Designing a minibinder against a Streptomyces RICIN domain-containing protein

Target sequence: MRPNRVKSIGSLTAALGLLLTLMSASPAAAQAPGTRIKNNHSTWCLEIGGWSTSSGTAANQWGCTGGDNQVWVIEQTSELGLARIVNANSGLCLEIADWRKDNGAPVRQWNCTGGLNQRWIVPTSDSINYAPHEIRNANSGLCMEIGGWSTEWGTAASQWQCHGGANQQWNYFHFV

Starting binder, 80 residues: EEEEEEQEEFVEAMREYRELDRSGASNKELKEFIKTLTPEEQALMKVFARLSGEGRISWDMLFNPETNGPIFQALKRAAQ

Computed backbone of the complex, before any changes:
């Protein structure tokens, strides 16, 4: 068979030993349990890569790992069907950057401001958590998507004109 | 046995991946690690990630010697 993998890790991750010493207590452990948000086309999970707690970090799809950076707390507002979406690791809110209303505007995490660009139109029924649905930005009216029907890990999420395609449909999934 | 060796190598690669991810490695760094895996291991990793994301298997099951044999076999069948 082939030799063990240890050598490959050493060659690729020598600098990562220093990164591994940067301890960041996960603030997500202090938050309510949430859900994974899976793209209906790719089946991958929406995440904030690198476990970033920085405002402005883009959301992307990635293989589902179970990490809190891929866990989202969906908080309904008093207005029916309108929610904020909070990353369990960072405590930051999912938003469309800079209040943009155009196709291609990035989805990212940011300090929670209460702004409409951080409010999302989602189905109101709890039973819908098991069916694919749109996640529309309240400011722009556009759909969160993984563009180009990408199935690649790392593809950034953006907003786009809603067209009903599976790349603009999402499933909530709770692990136990 | 040759398959037991293959299984052990895969499980260790996944452990290394998880440790790297949990330490806060960037997506670029994770992709570089994935490129060090064989094409078969990369395929098994993607099947594992999908099934784990569906709640059908878990990282704990993969790292448990009592359950990881059947998990490995299930991943190989699903990847074909």
């Amino acid at each position: 068979m082939r030799p063990n993998r240890v050598k490959s890790i050493g060659s690729l991750t020598a600098a990562l030993g220093l990164l591994l010493t940067l301890m960041s207590a996960s603030p997500a452990a202090a938050q309510a349990p949430g859900t994974r948000i899976k793209n209906n086309h790719s089946t991958w999970c929406l995440e904030i890569g690198g476990w970033s707690t920085s405002s402005g970090t883009a959301a992307n799809q990635w293989g589902c790992t179970g990490g809190d950076n891929q866990v989202w707390v969906i908080e309904q507002t008093s207005e029916l069907g309108l929610a904020r979406i909070v990353n369990a690791n960072s405590g930051l809110c999912l938003e469309i950057a800079d209040w943009r209303k155009d196709n291609g505007a990035p989805v990212r995490q940011w300090n929670c401001t209460g702004g409409l660009n951080q409010r999302w139109i989602v189905p109101t029924s709890d039973s819908i958590n098991y069916a694919p649905h749109e996640i529309r930005n309240a400011n722009s009216g556009l759909c969160m998507e993984i563009g180009g029907w990408s199935t690649e890990w790392g593809t950034a999420a953006s907003q786009w004109q809603c067209h009903g395609g599976a790349n603009q449909q999402w499933n909530y999934f709770h692990f136990v | 046995e040759e398959e037991e060796e293959e299984q052990e190598e895969f499980v260790e690669a996944m452990r290394e991946y998880r440790e790297l991810d949990r330490s806060g490695a960037s997506n670029k760094e994770l992709k570089e690690f994935i490129k060090t895996l064989t094409p078969e291991e990369q395929a098994l990793m993607k099947v594992f990630a999908r099934l784990s994301g569906e709640g059908r298997i878990s990282w704990d099951m993969l790292f448990n010697p009592e359950t990881n044999g059947p998990i490995f076999q299930a991943l190989k069948r699903a990847a074909q």

The site on this RICIN domain-containing protein was rich in tryptophan. The helical binder initially met target Trp44, Trp51, Trp62 and Trp153, along with polar residues including Arg2, Glu47, Asn60 and Thr65. All structures and effects described here were computed, and none was confirmed by experiment.

1. The variant p.Asn27Met + p.Thr36Ser was predicted to be damaging. In helix 2, binder Asn27 had hydrogen-bonded to target Glu47 and Asn60 and rested against Trp62, while binder Thr36 had no consistent partner. The variant could not be placed reliably on the target, so its contacts were unknown, and neither mutation could be blamed alone. Both were discarded.

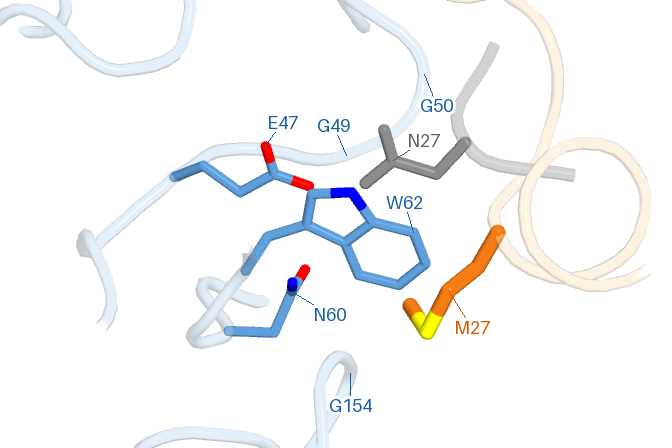
The p.Asn27Met site, with the old side chain gray, the new one orange, and target residues including Glu47, Asn60 and Trp62 blue. Dashes in these pictures mark polar contacts in a single prediction; the text goes by what most predictions agree on, which may be fewer bonds.

2. With p.Glu9Asp, the modelled interface was about as good as before. The shorter acid in helix 1 lost glutamate's packing and salt bridge with target Arg2, suggesting that this pairing contributed little. The parent sequence kept Glu9.

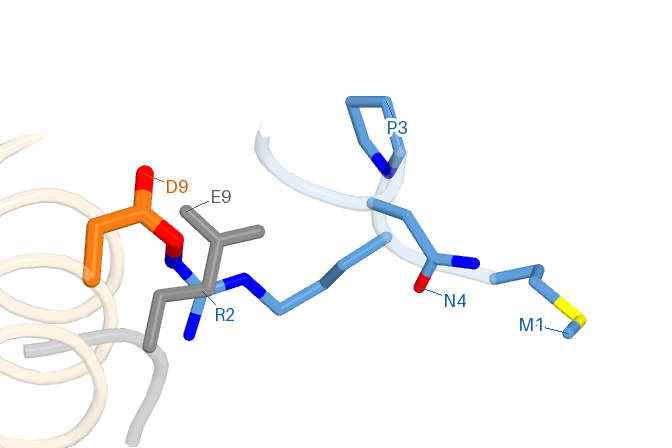
Binder p.Glu9Asp beside target Met1, Arg2, Pro3 and Asn4.

3. The pair p.Arg50Tyr + p.Ser52Arg was expected to enhance affinity and entered the parent sequence. In helix 3, Tyr50 retained arginine's contact with target Trp44 and added Thr43. Ser52 had lacked a stable partner, whereas Arg52 hydrogen-bonded to the target Thr65 backbone and touched Val176, despite approaching the like-charged Arg36. The binder shifted, its Glu54 gaining a salt bridge to target Lys38 and its Trp59 losing packing against target Thr65. Broader contact may have explained the gain, but the two mutations were not separated.

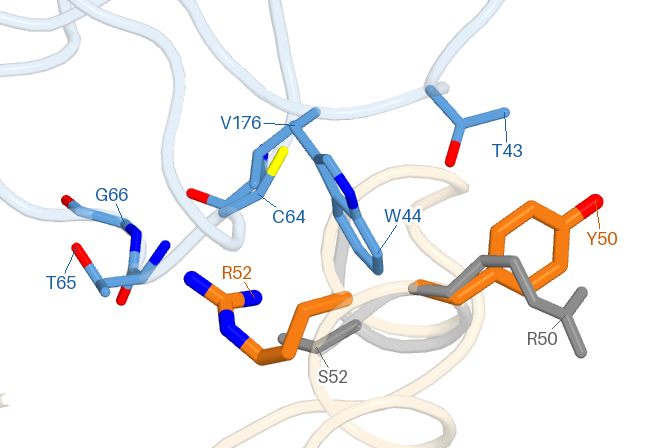
Binder p.Arg50Tyr + p.Ser52Arg near target Thr43, Trp44, Thr65 and Val176, with the old binder overlaid on the new pose.

4. The mutation p.Asn27Pro was predicted to be tolerated, with no real gain, and was not retained. The binder moved, and proline lay against target Gly49 and Trp62 without asparagine's hydrogen bonds to Glu47 and Asn60. Those bonds therefore seemed dispensable, or replaceable by packing.

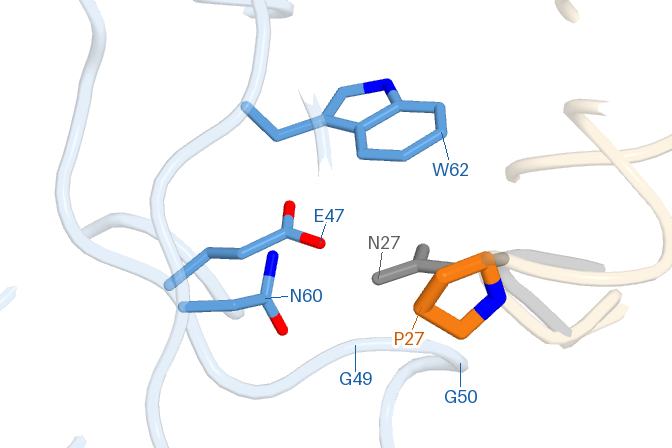
Binder p.Asn27Pro among target Glu47, Gly49, Asn60 and Trp62.

5. The modelled interface deteriorated with p.Lys46Asn in helix 3, so lysine stayed. Both side chains only grazed target Trp44 and Trp153, and the contacts did not explain the loss.

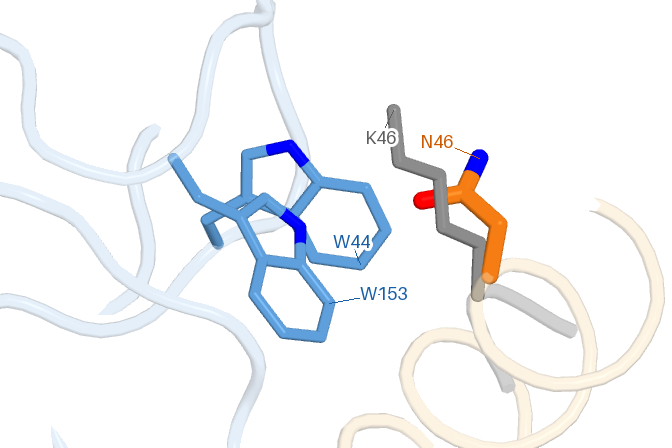
Binder p.Lys46Asn beside target Trp44 and Trp153.

6. The combination p.Glu12Tyr + p.Gly53Tyr was expected to reduce affinity greatly and was dropped. Glu12 in helix 1 had made no lasting contact, while Gly53 in helix 3 had formed a backbone hydrogen bond with target Lys38. No dependable binding arrangement emerged for the variant. An aromatic ring replacing glycine might have obstructed close approach, although Tyr12 could also have contributed.

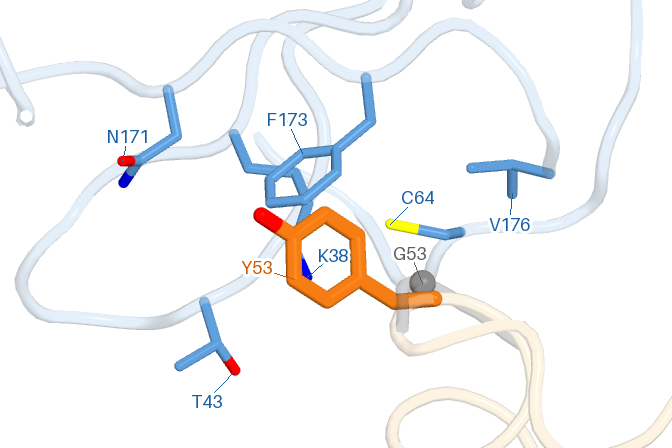
Binder p.Gly53Tyr near target Lys38, Cys64 and Phe173, with the variant overlaid on the earlier pose.

7. Predicted affinity was essentially unchanged by p.Met45Val in helix 3. Valine leaned on target Trp153 as methionine had, so a smaller hydrophobic group apparently sufficed against the indole ring. The parent sequence retained Met45.

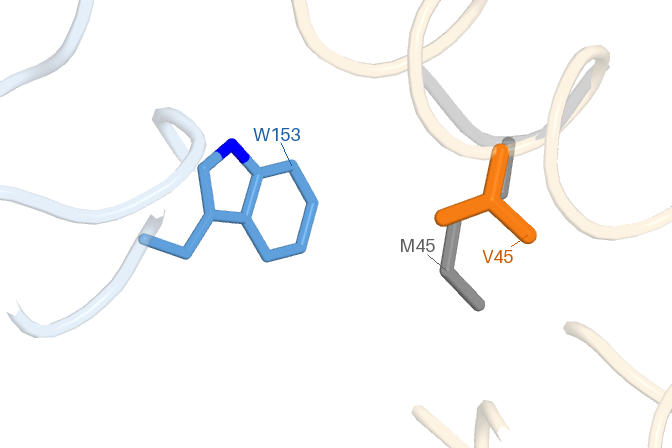
Binder p.Met45Val and target Trp153, with the old binder overlaid on the new pose.

8. The loop mutation p.Ala25Phe was predicted to be advantageous and was carried forward. Alanine and phenylalanine each made only glancing contact with target Gly50, which left the benefit of the larger side chain unexplained in this comparison.

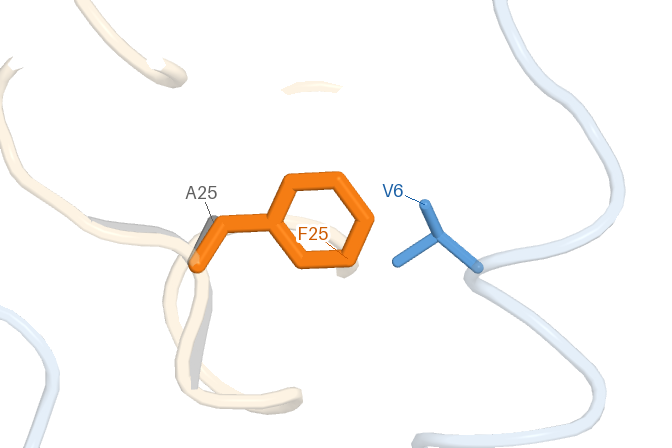
Binder p.Ala25Phe and target Val6, with the old binder overlaid on the new pose.

9. With p.Gly55Asp, the modelled interface improved greatly, giving a new parent sequence. This loop glycine had only brushed target Phe173 and Phe175, whereas aspartate formed a salt bridge with Arg36. Binder Lys46 gained packing against target Trp44 as binder Tyr50 lost it, and binder Arg52 settled against target Cys64 and Thr65. The carboxylate probably helped by complementing target Arg36, perhaps also easing its repulsion of binder Arg52.

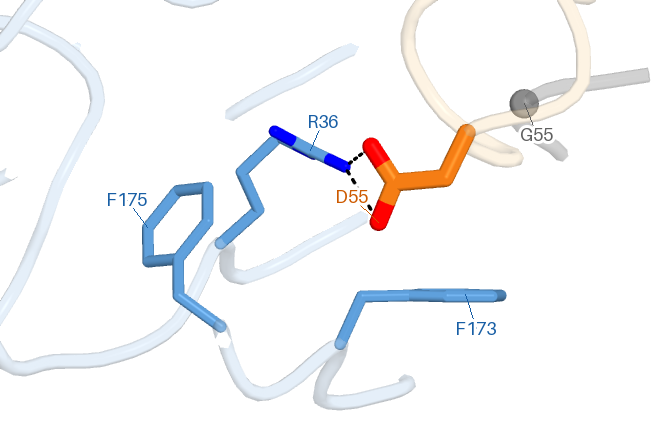
Binder p.Gly55Asp beside target Arg36, Phe173 and Phe175.

10. The variant p.Glu16Thr + p.Gly53Val was predicted to be severely damaging and was rejected. In helix 1, Thr16 lost glutamate's hydrogen bond to target Thr13 and scarcely reached Leu16. Val53 pressed against target Lys38, Cys64 and Phe173 but lacked glycine's backbone hydrogen bonds to Arg36 and Lys38. Binder Arg52 lost its packing against target Cys64 and Thr65, as did binder Trp59 against Thr65. Crowding at position 53 would fit both this result and variant 6, although neither isolated it.

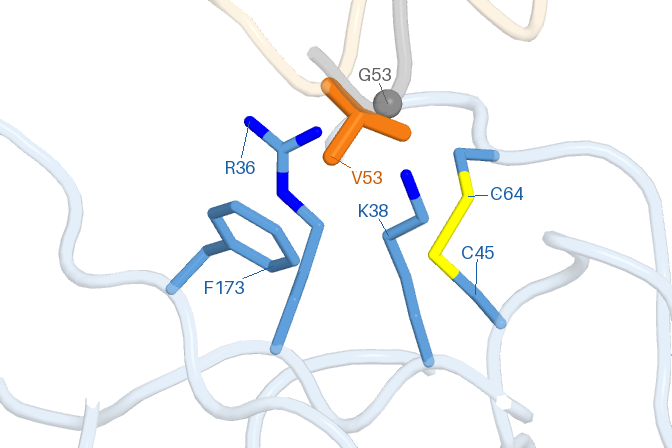
Binder p.Gly53Val among target Arg36, Lys38, Cys64 and Phe173.

11. The modelled interface deteriorated sharply with p.Ala49Phe, which was not kept. Alanine in helix 3 had sat against target Gly63 and Trp153, and phenylalanine additionally reached Cys64 and Thr65. However, binder Phe33, Lys46 and Arg52 lost their packing against target Ile9, Trp44 and Cys64, respectively. The ring probably acted as a wedge in a space suited to a methyl group.

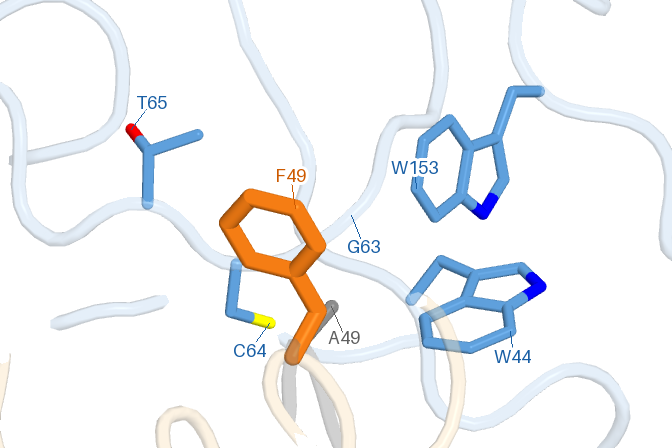
Binder p.Ala49Phe among target Gly63, Cys64, Thr65 and Trp153.

12. The mutation p.Glu16Ser was predicted to be tolerated without benefit, so Glu16 remained. Serine gave up the hydrogen bond to target Thr13 and merely skimmed Val6, while binder Glu9 gained contact with target Arg2. That bond thus appeared unimportant, pointing toward Val53 as the likelier problem in variant 10.

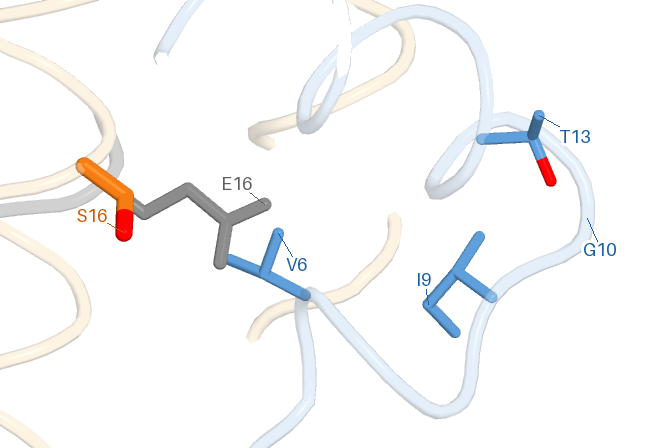
Binder p.Glu16Ser near target Val6, Ile9, Gly10 and Thr13.

13. Expected affinity stayed about level with p.Lys31Met in helix 2, and the parent sequence was unchanged. Methionine preserved packing against target Trp62 but could not replace lysine's hydrogen bond to the Trp153 backbone. Binder Phe33 also lost contact with target Ile9. The aliphatic portion of lysine may have mattered more than its amine.

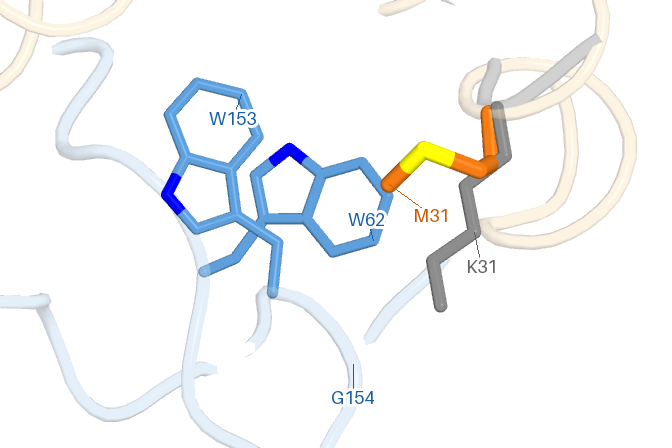
Binder p.Lys31Met beside target Trp62, Trp153 and Gly154.

14. The helix 2 mutation p.Thr36Asp was expected to reduce affinity and was set aside. In the parent sequence, Thr36 by now rested against target Arg5, whereas aspartate hardly touched Met1 or Arg5. Binder Glu41 also lost its salt bridge to that arginine. An added acid near a basic residue thus seemed to disturb an existing pairing without supplying another.

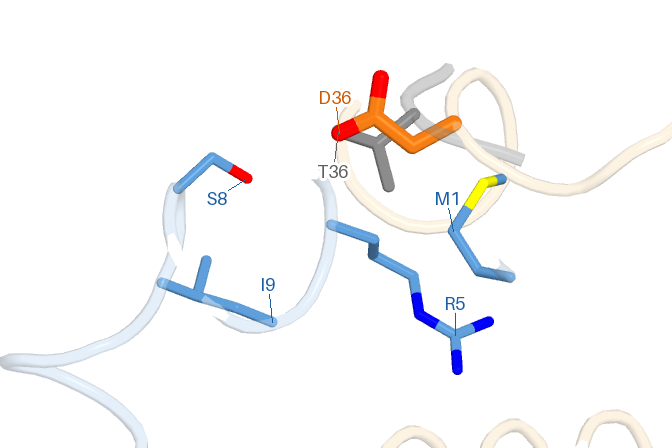
Binder p.Thr36Asp near target Met1, Arg5, Ser8 and Ile9.

15. In helix 1, p.Asp21Ser was predicted to be damaging, and aspartate was retained. The backbone hydrogen bond to target Trp51 survived, but the side-chain bond disappeared, plausibly because serine is shorter and a weaker acceptor. Binder Asn27 also lost its bond to target Glu47, and binder Lys46 its packing against target Trp153.

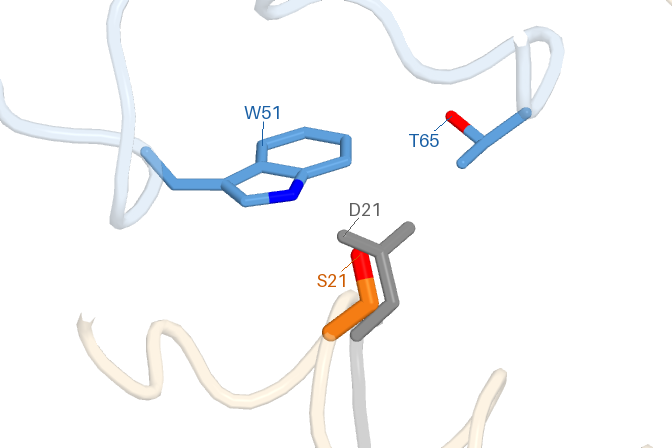
Binder p.Asp21Ser beside target Trp51 and Thr65.

The best design overall was variant 9, carrying p.Ala25Phe + p.Arg50Tyr + p.Ser52Arg + p.Gly55Asp. Its interface was modelled with confidence and was predicted to be far better than the starting one.

Final sequence: EEEEEEQEEFVEAMREYRELDRSGFSNKELKEFIKTLTPEEQALMKVFAYLRGEDRISWDMLFNPETNGPIFQALKRAAQ

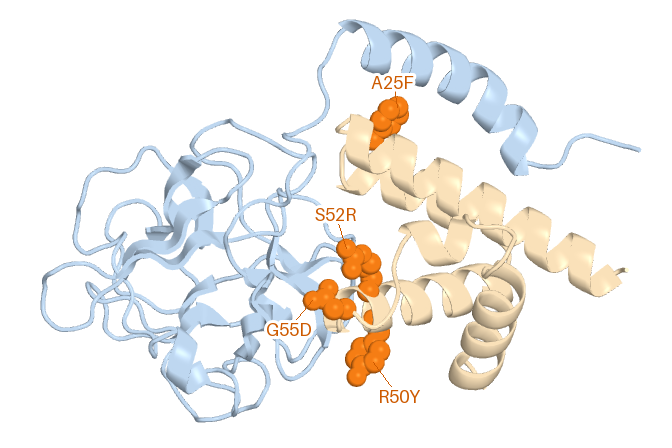
The final complex, with the target pale blue, the binder pale orange, and side chains differing from the start as orange spheres.

The predictions favored a binder that covered the target's tryptophans. Binder Leu30 and Lys31 lay against target Trp62, to which binder Tyr17 hydrogen-bonded, while binder Ile34, Met45 and Ala49 met target Trp153. Lysine was preferred to asparagine at position 46, beside target Trp44 and Trp153, and aspartate to serine at 21, facing target Trp51. At the target's basic patch, an acid at binder position 55 paired with Arg36 and gave the clearest gain, while binder Glu54 paired with Lys38. Also favored were binder Tyr50 and Arg52 together, and Phe25, which touched target Leu16 in the final model.

Binder positions 9, 16, 27, 31 and 45 each accepted an alternative. The predictions argued against aspartate at 36 and, most strongly, against bulk where helix 3 approached the target, favoring alanine at 49 and probably glycine at 53.